Editing a minibinder against a host attachment protein

The target, a host attachment protein from Pseudomonadota (possibly just one domain of it): MLSSKTLILITDSKVAKFYSSKGSHVQDLLKSIAAEKWWKMLIQKGRDNFFHKMGVSSHFFDPHHEAKENERRSFSLEIKYTLKNVLKSYPADCIVIFSEPKMLGELRKNLASEFKALIHKEINKDLTHCTLQEISGYLRNV

The starting binder, 64 residues long: SEVMTKVQVHLLLEELRKLEKLPASERNPVLEELRPIIEKVVAAADEEDGRELQDLYEKVRNAN

Folding the sequences together gives this model.
């Protein structure tokens, strides 16, 4: 097999892991990040103050649902900017993504314009706790 | 961190674009709440991001 320089992105709503790979053989964990919670509280606090001071009805606003969506959106941006940095030191030819379904939806929104040409496959599976060998097994079956 | 500053810039630009669509009486109090946050992020961001964020803030603040 000719050497292919592949980046494997594995994520759920809380953790993202970036692996190097040659073909279907996963080699190294390049980076691991966890979602930052303080951004969620900052965004939520600002909106609560706005509605309270303006007297605007909170019926348009469901903070529980918007908080979870904002968490995923914020983390997808963390992943996007981390991906840009990882690609500087590991300039992969293609990217394969394994992600839980809701997180994958957010990643598609934030990665599509810049990384569309590099993204080879997007798989709806949460592999964040898999070994290198297990991830390699999944890559052989894509 | 650099990654977190990039995320901050992105989210603040999105909020400013939403505020631009509101009447001044609704957006101006929110802009005042955001001002200290925007100032901190501009100071931490690289030159290009800081300029973009500051320019949009001023555009939205000065809109009719």
């Amino acid at each position: 097999m000719l050497s292919s320089k592949t980046l494997i992105l594995i994520t759920d709503s809380k953790v993202a892991k970036f692996y190097s790979s040659k073909g279907s053989h996963v080699q190294d964990l390049l980076k691991s990040i966890a979602a930052e919670k303080w951004w969620k509280m900052l965004i939520q606090k600002g909106r609560d103050n706005f509605f309270h001071k303006m007297g605007v009805s909170s019926h348009f606003f469901d903070p529980h649902h918007e908080a979870k969506e904002n968490e995923r959106r914020s983390f997808s941006l963390e992943i996007k900017y981390t991906l840009k940095n990882v690609l500087k030191s590991y300039p992969a030819d293609c990217i394969v993504i394994f992600s839980e379904p809701k997180m994958l939806g957010e990643l598609r929104k934030n990665l599509a314009s810049e990384f569309k040409a590099l993204i080879h496959k997007e798989i709806n599976k949460d592999l964040t706790h898999c070994t290198l060998q297990e991830i390699s097994g999944y890559l052989r079956n894509v | 961190s650099e990654v977190m500053t990039k995320v901050q810039v992105h989210l603040l630009l999105e909020e400013l674009r939403k505020l631009e669509k509101l009447p001044a009486s609704e957006r101006n109090p929110v802009l005042e709440e955001l001002r200290p946050i925007i100032e901190k992020v501009v100071a931490a961001a690289d030159e290009e991001d800081g300029r973009e964020l500051q320019d949009l803030y001023e555009k939205v603040r000065n809109a009719n």

Binder helix 1 starts out lying along a target helix that presents R73, L77, E78 and Y81, and also reaches a target loop at E36. Binder helix 2 meets target L42, F50 and K53. All structures and binding effects here are computed, and none has been measured. Edits always refer to the binder, and each step is compared with the incumbent, meaning the best design up to that point.

1. V3W/M4W/H10Y/I37L replaces residues that rest on target E78 and Y81 (V3), E36 and E78 (M4), L77 (H10) and L42 (I37). With these edits, the binder is expected to bind far less tightly. No reliable complex emerges. Adjacent tryptophans may crowd the start of helix 1, but any of the edits could contribute.

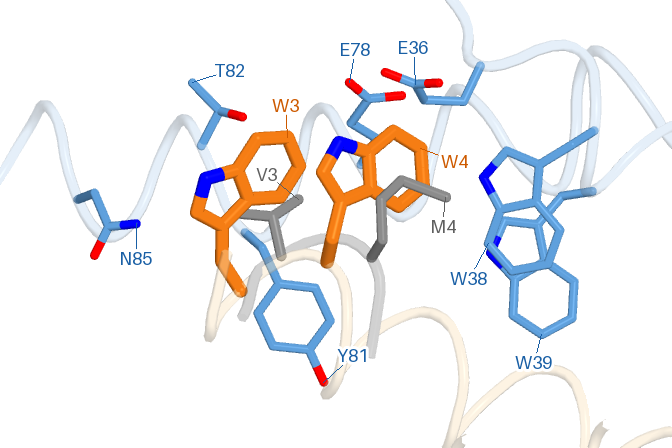
M4W and V3W near target E36, E78 and Y81, with old side chains gray, new ones orange and target residues blue. These views use one predicted model apiece and draw its polar contacts as dashes; the text goes by what most predictions agree on, which may be fewer bonds.

2. In E2K/V3L/Q8F/E26A, V3 is again the main contact. Binder Q8 only grazes target W38, E26 grazes M54, and E2 has no steady partner. This variant is predicted to bind much more weakly than the incumbent. Its placement is uncertain, so a poor fit of the larger leucine or the rigid phenyl ring is only a guess.

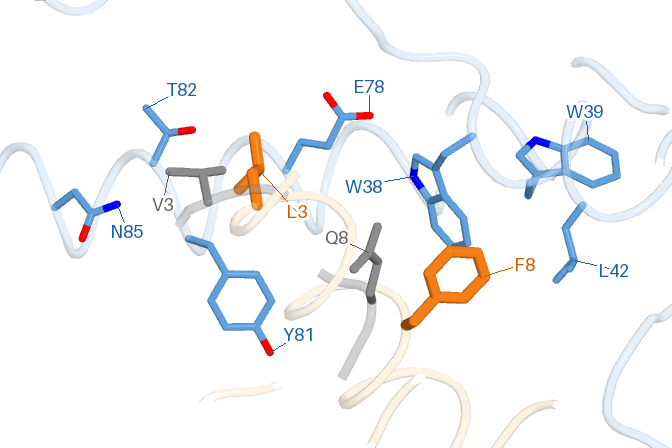
V3L and Q8F with target W38, L42, E78 and Y81.

3. E2Q/E26P removes two acids whose only contact is E26's light touch on target M54. Compared with the incumbent, predicted affinity is essentially unchanged. Neither new residue holds on to the target, which suggests that these acids contribute little. The starting design stays.

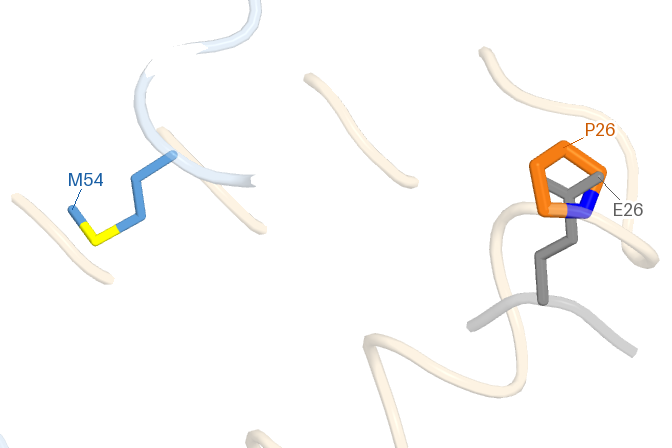
E26P beside target M54.

4. V3S/L11K puts polar side chains where the binder leans on target E78 and Y81 (V3) and L77 (L11). The predicted effect is strongly unfavorable. The variant finds no dependable pose. Both edits give up hydrophobic packing, and a lysine near target L77 and R73 would probably be costly to bury.

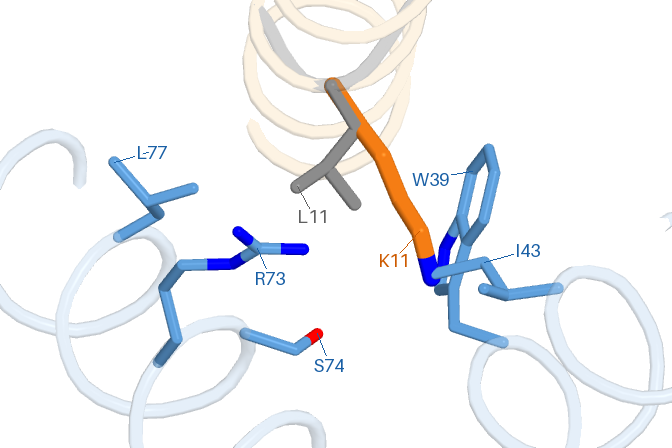
L11K, laid onto the earlier design's pose, with target W39, R73 and L77.

5. E2A/E14A trims the unpartnered E2 along with E14, which forms a salt bridge to target R73. The binder's modelled grip loosens. The pose shifts, and A14 hardly reaches R73. Losing the charge pair is the likelier cause, since step 3 tolerates removal of the charge at position 2.

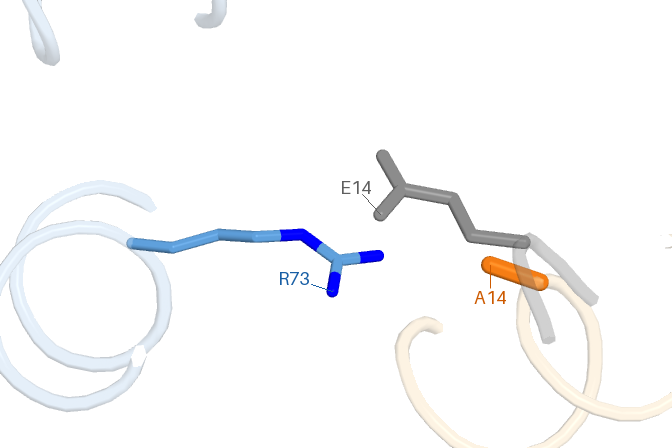
E14A opposite target R73.

6. Q8M/A24K/S25A/L56M changes Q8, at the edge of target W38, and three residues with no lasting target contact. The binder is expected to bind about as tightly as before. M8 settles against target L42, and binder I37 picks up F50, but the added contacts bring no evident benefit. These edits are not kept.

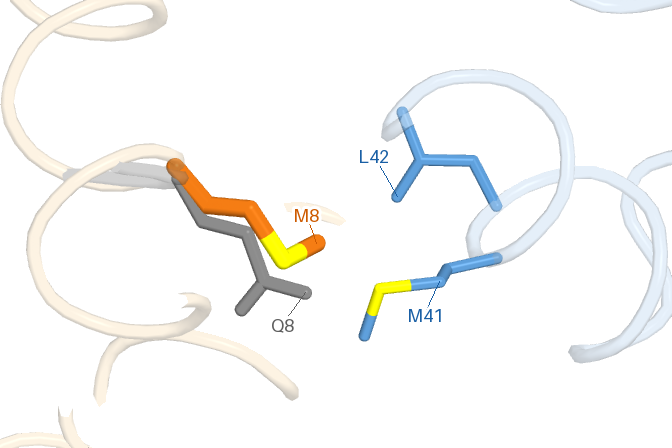
Q8M near target M41 and L42, with the old binder laid onto the new pose.

7. E2T/K6R alters the free E2 and the lysine lying against target Y81. This binder is predicted to bind more weakly than the incumbent. R6 still lies on Y81, but in a shifted pose that puts it close to target K84. Repulsion between those positive charges is plausible, though E2T is not ruled out.

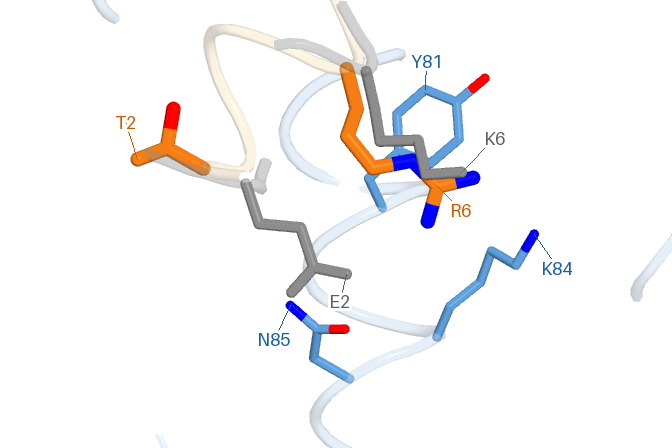
K6R and E2T with target Y81, K84 and N85.

8. V7A/L11F/E15K/E33R involves V7 (on target L77 and E78), L11 (on L77), E15 (no steady partner) and E33 (salt-bridged to K53). The variant shows a gain in predicted affinity and becomes the incumbent, so all four edits carry forward.

In the shifted pose, F11 nestles among target W38, W39, N70, R73, S74 and L77, while A7 keeps valine's partners. K15 lies on W39 and hydrogen-bonds to N70, despite the like charge of nearby R73, and R33 rests on target R47 and F61. Binder V3 trades E78 for T82, H10 gains Y81, L12 gains W39, and V30 leaves F50. A likely reading is that the phenyl ring fills a pocket that leucine underuses, with alanine making room one turn away, but no edit is tested alone.

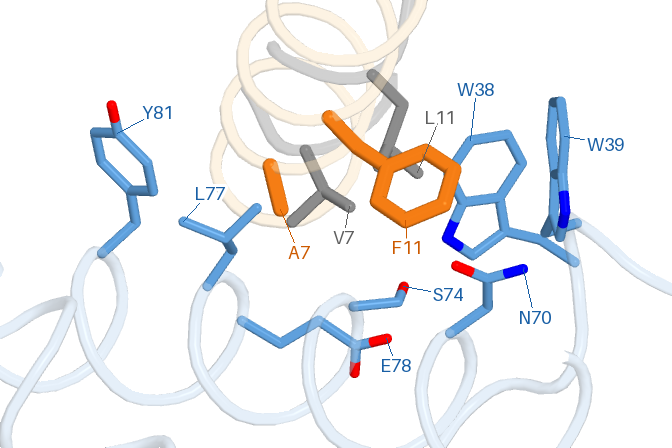
L11F and V7A among target W38, W39, N70, S74, L77 and E78.

9. V3S/A7T/E14Q/K15Y runs along helix 1. V3 touches target Y81 and T82, A7 touches L77 and E78, E14 now just brushes R73, and K15 contacts W39 and N70. The combination is computed to be very unfavorable, and no convincing complex forms. Threonine adds a polar branch at a probably tight spot, while serine gives up packing, as in step 4.

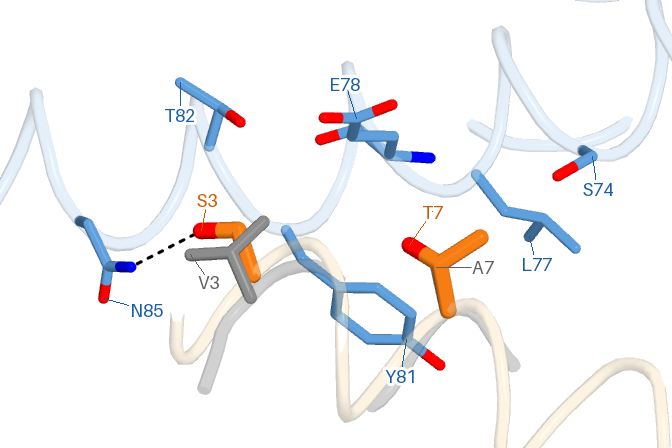
A7T and V3S facing target L77, E78, Y81 and T82.

10. E14D/K15P shortens the acid near target R73 and replaces the lysine bonded to N70. The predicted grip is greatly loosened, with no trustworthy pose. Proline lacks the backbone NH that a helix needs, and aspartate is also a poor helix former, so helix 1 itself may suffer.

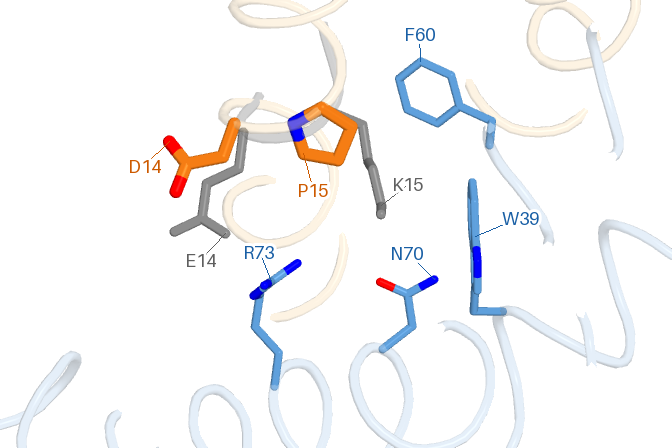
K15P and E14D, laid onto the earlier design's pose, with target W39, N70 and R73.

11. Q8W/K40F puts aromatic rings at Q8, now packed against target W38, and K40, which skims L42. The binder is expected to bind much less tightly. It cannot be placed with confidence. Together with step 2, this hints that position 8 accepts a flexible chain such as methionine more readily than a ring.

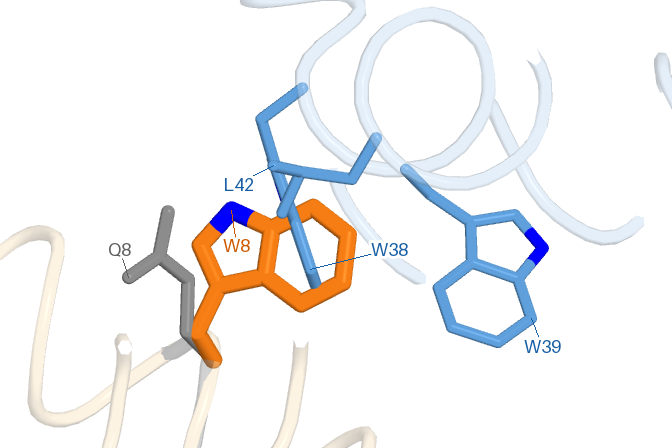
Q8W, laid onto the earlier design's pose, with target W38, W39 and L42.

12. Q8I/R33W/I37V/K40W changes the residues facing target W38 (Q8), R47 and F61 (R33), and L42 (I37 and, faintly, K40). Predicted binding is far weaker than the incumbent's. Without a reliable pose, there are no contacts to explain why. Adding hydrophobic side chains near a hydrophobic patch is apparently not enough.

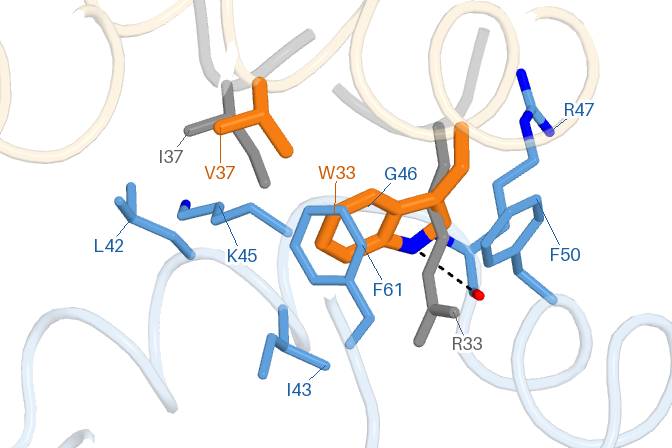
R33W and I37V near target L42, R47, F50 and F61.

13. F11W/R33F swaps the ring lodged between target W38, W39 and L77, plus the arginine on R47 and F61. The variant shows a large loss of predicted affinity and no well-defined binding mode. Tryptophan may be too big for the pocket, although position 33 also turns aromatic here, as it does in step 12.

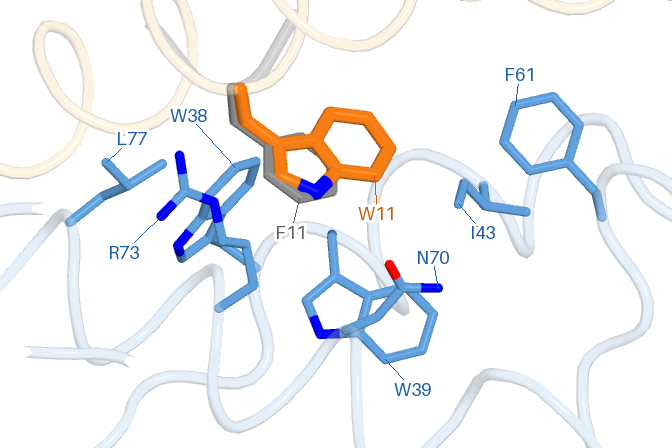
F11W amid target W38, W39, N70, R73 and L77.

14. K15F/R33L exchanges two positive residues, on target W39 and N70 and on R47 and F61 respectively, for hydrophobic ones. The modelled effect is heavily unfavorable, and the pose is unresolved. Phenylalanine cannot make lysine's hydrogen bond, and both positions may prefer a long chain with a polar tip.

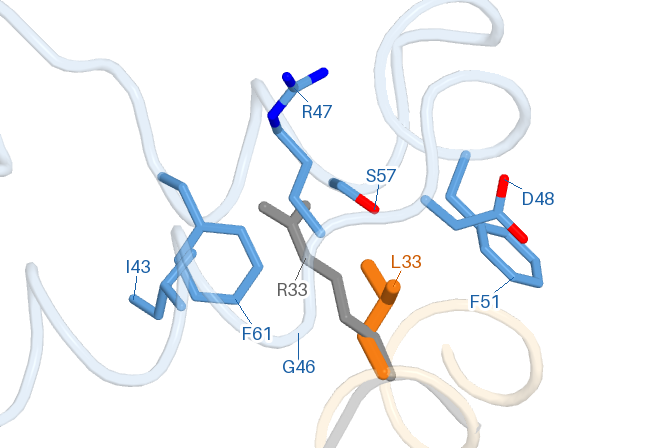
R33L, laid onto the earlier design's pose, with target R47, F51 and F61.

15. K6F/F11P replaces the lysine on target Y81 and the pocket phenylalanine. The binder's predicted hold slackens sharply, and no credible complex results. Proline both removes the aromatic ring and interrupts the middle of helix 1, which could account for the result whatever F6 does.

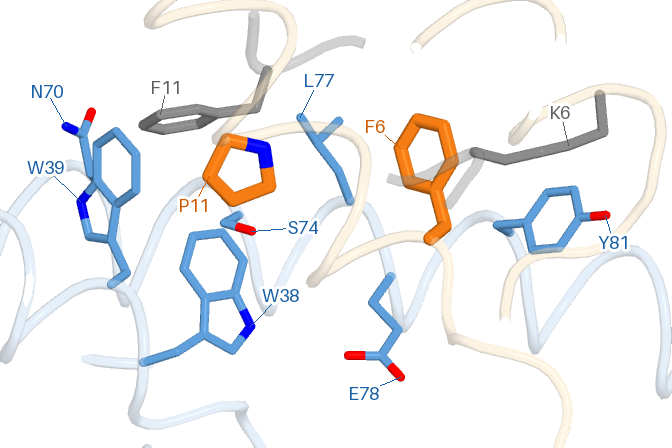
F11P and K6F with target W38, W39, L77 and Y81.

16. M4R/Q8R changes M4, which lies on target E36, W38 and E78, and Q8, which lies on W38. With these edits, the binder is expected to bind more tightly, and it takes over as incumbent.

R4 forms salt bridges to target E36 and E78 and a hydrogen bond to the backbone of A34. R8 also pairs with E36 while staying on W38. As the pose adjusts, binder L12 moves from W39 to W38, and L22 loses F60. Arginine probably suits this spot because its flexible stem can pack while its tip pairs with acids that neutral residues could not. The two edits share the credit.

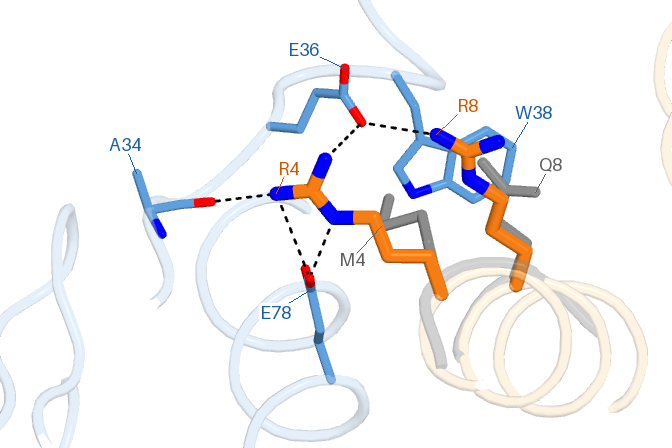
M4R and Q8R with target A34, E36, W38 and E78.

17. V3D/R4T/V30L/R33N replaces V3 (on target Y81, T82 and N85) and the doubly salt-bridged R4. V30 has no steady partner, and R33 now only grazes D48. This binder is predicted to bind more weakly than the incumbent. D3 keeps valine's neighbors and adds a hydrogen bond to N85, L30 stays free, and N33 brushes M41. T4 offers only a hydrogen bond to E78, so the lost salt bridges are the leading suspect.

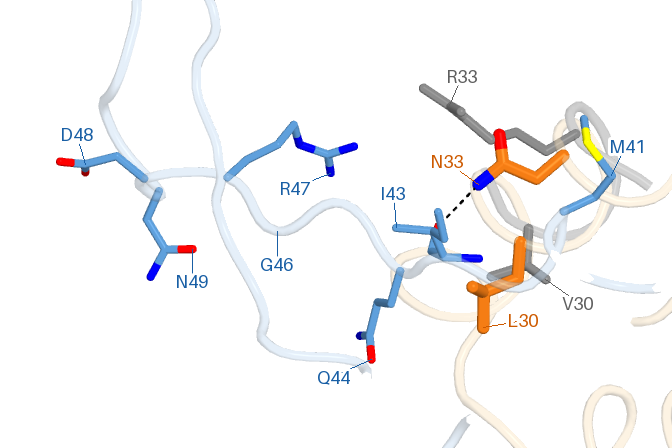
R33N and V30L near target M41, R47 and D48.

18. H10E/E26K changes H10, which touches target L77 and hydrogen-bonds to Y81, and E26, which sits at the fringe of K53. Predicted affinity rises, making this the new incumbent. E10 keeps the L77 contact and the Y81 hydrogen bond and adds a salt bridge to target K80, whereas K26 merely skims V56. The new charge pair looks like the main benefit, though it is not isolated.

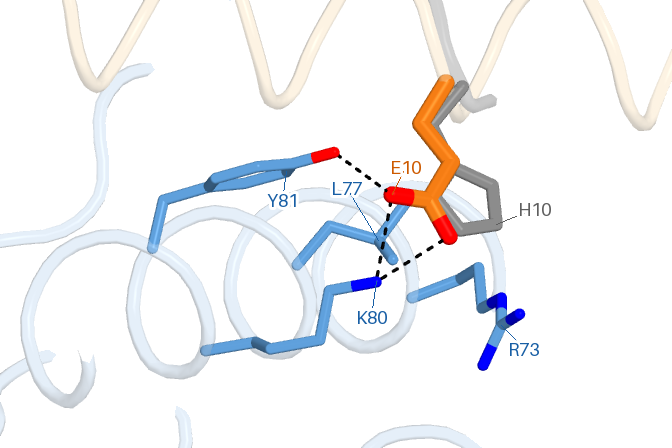
H10E with target L77, K80 and Y81.

19. N28Q/I38V makes conservative changes at two helix 2 positions with no steady target contact. No real effect on binding is predicted. The new residues stay clear of the target too, which probably explains it, and the incumbent stands.

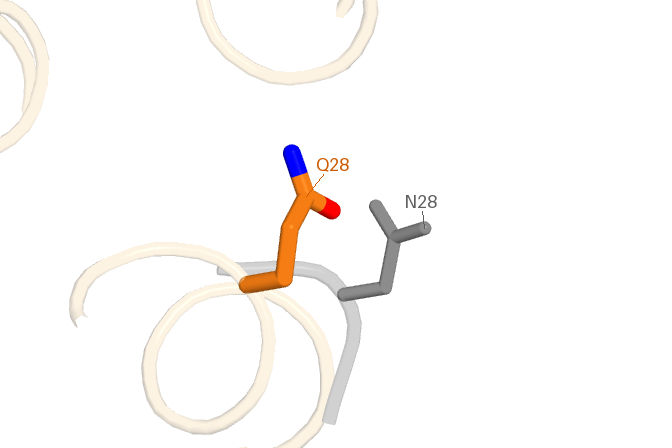
N28Q, with no target residue close enough to draw.

The best design overall comes from step 18 and carries M4R/V7A/Q8R/H10E/L11F/E15K/E26K/E33R. It is predicted to bind far better than the starting binder, with a confidently modelled interface.

Its sequence: SEVRTKARVEFLLEKLRKLEKLPASKRNPVLERLRPIIEKVVAAADEEDGRELQDLYEKVRNAN

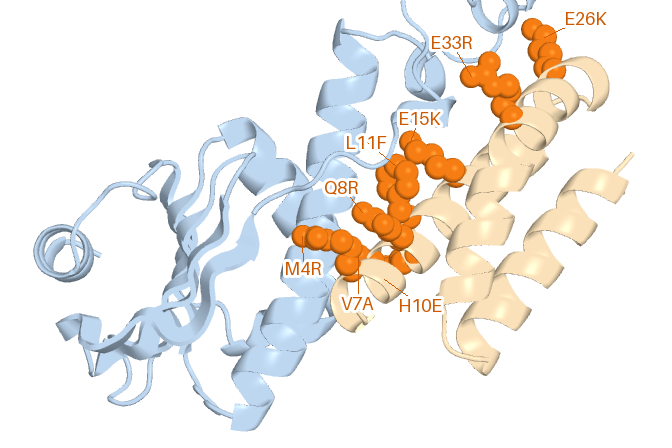
The whole final complex, with the target pale blue, the binder pale orange and side chains that differ from the start as orange spheres.

So what does this target want? The predictions favor a helix with phenylalanine at binder position 11, in the pocket lined by target W38, W39 and L77. Compact residues sit along the same face, with A7 on target L77 and E78, and V3 on Y81 and T82. Around that core they favor matched charges: binder R4 for target E36 and E78, R8 for E36, E10 for K80, and E14 for R73. Binder K6 covers target Y81, and K15 hydrogen-bonds to N70.

Helix 2 supplies a second, mostly hydrophobic surface. Binder P29, V30 and R33 cover the target patch around F50, F51 and F61, while L34, P36 and I37 cover M41 and L42.

The predictions disfavor variants with proline inside helix 1, rings at positions 4, 8 or 15, lysine or tryptophan at 11, hydrophobic replacements for R33, or loss of the charges at 4 and 14. Because every step combines edits, treat these as patterns across variants and not as verdicts on single residues.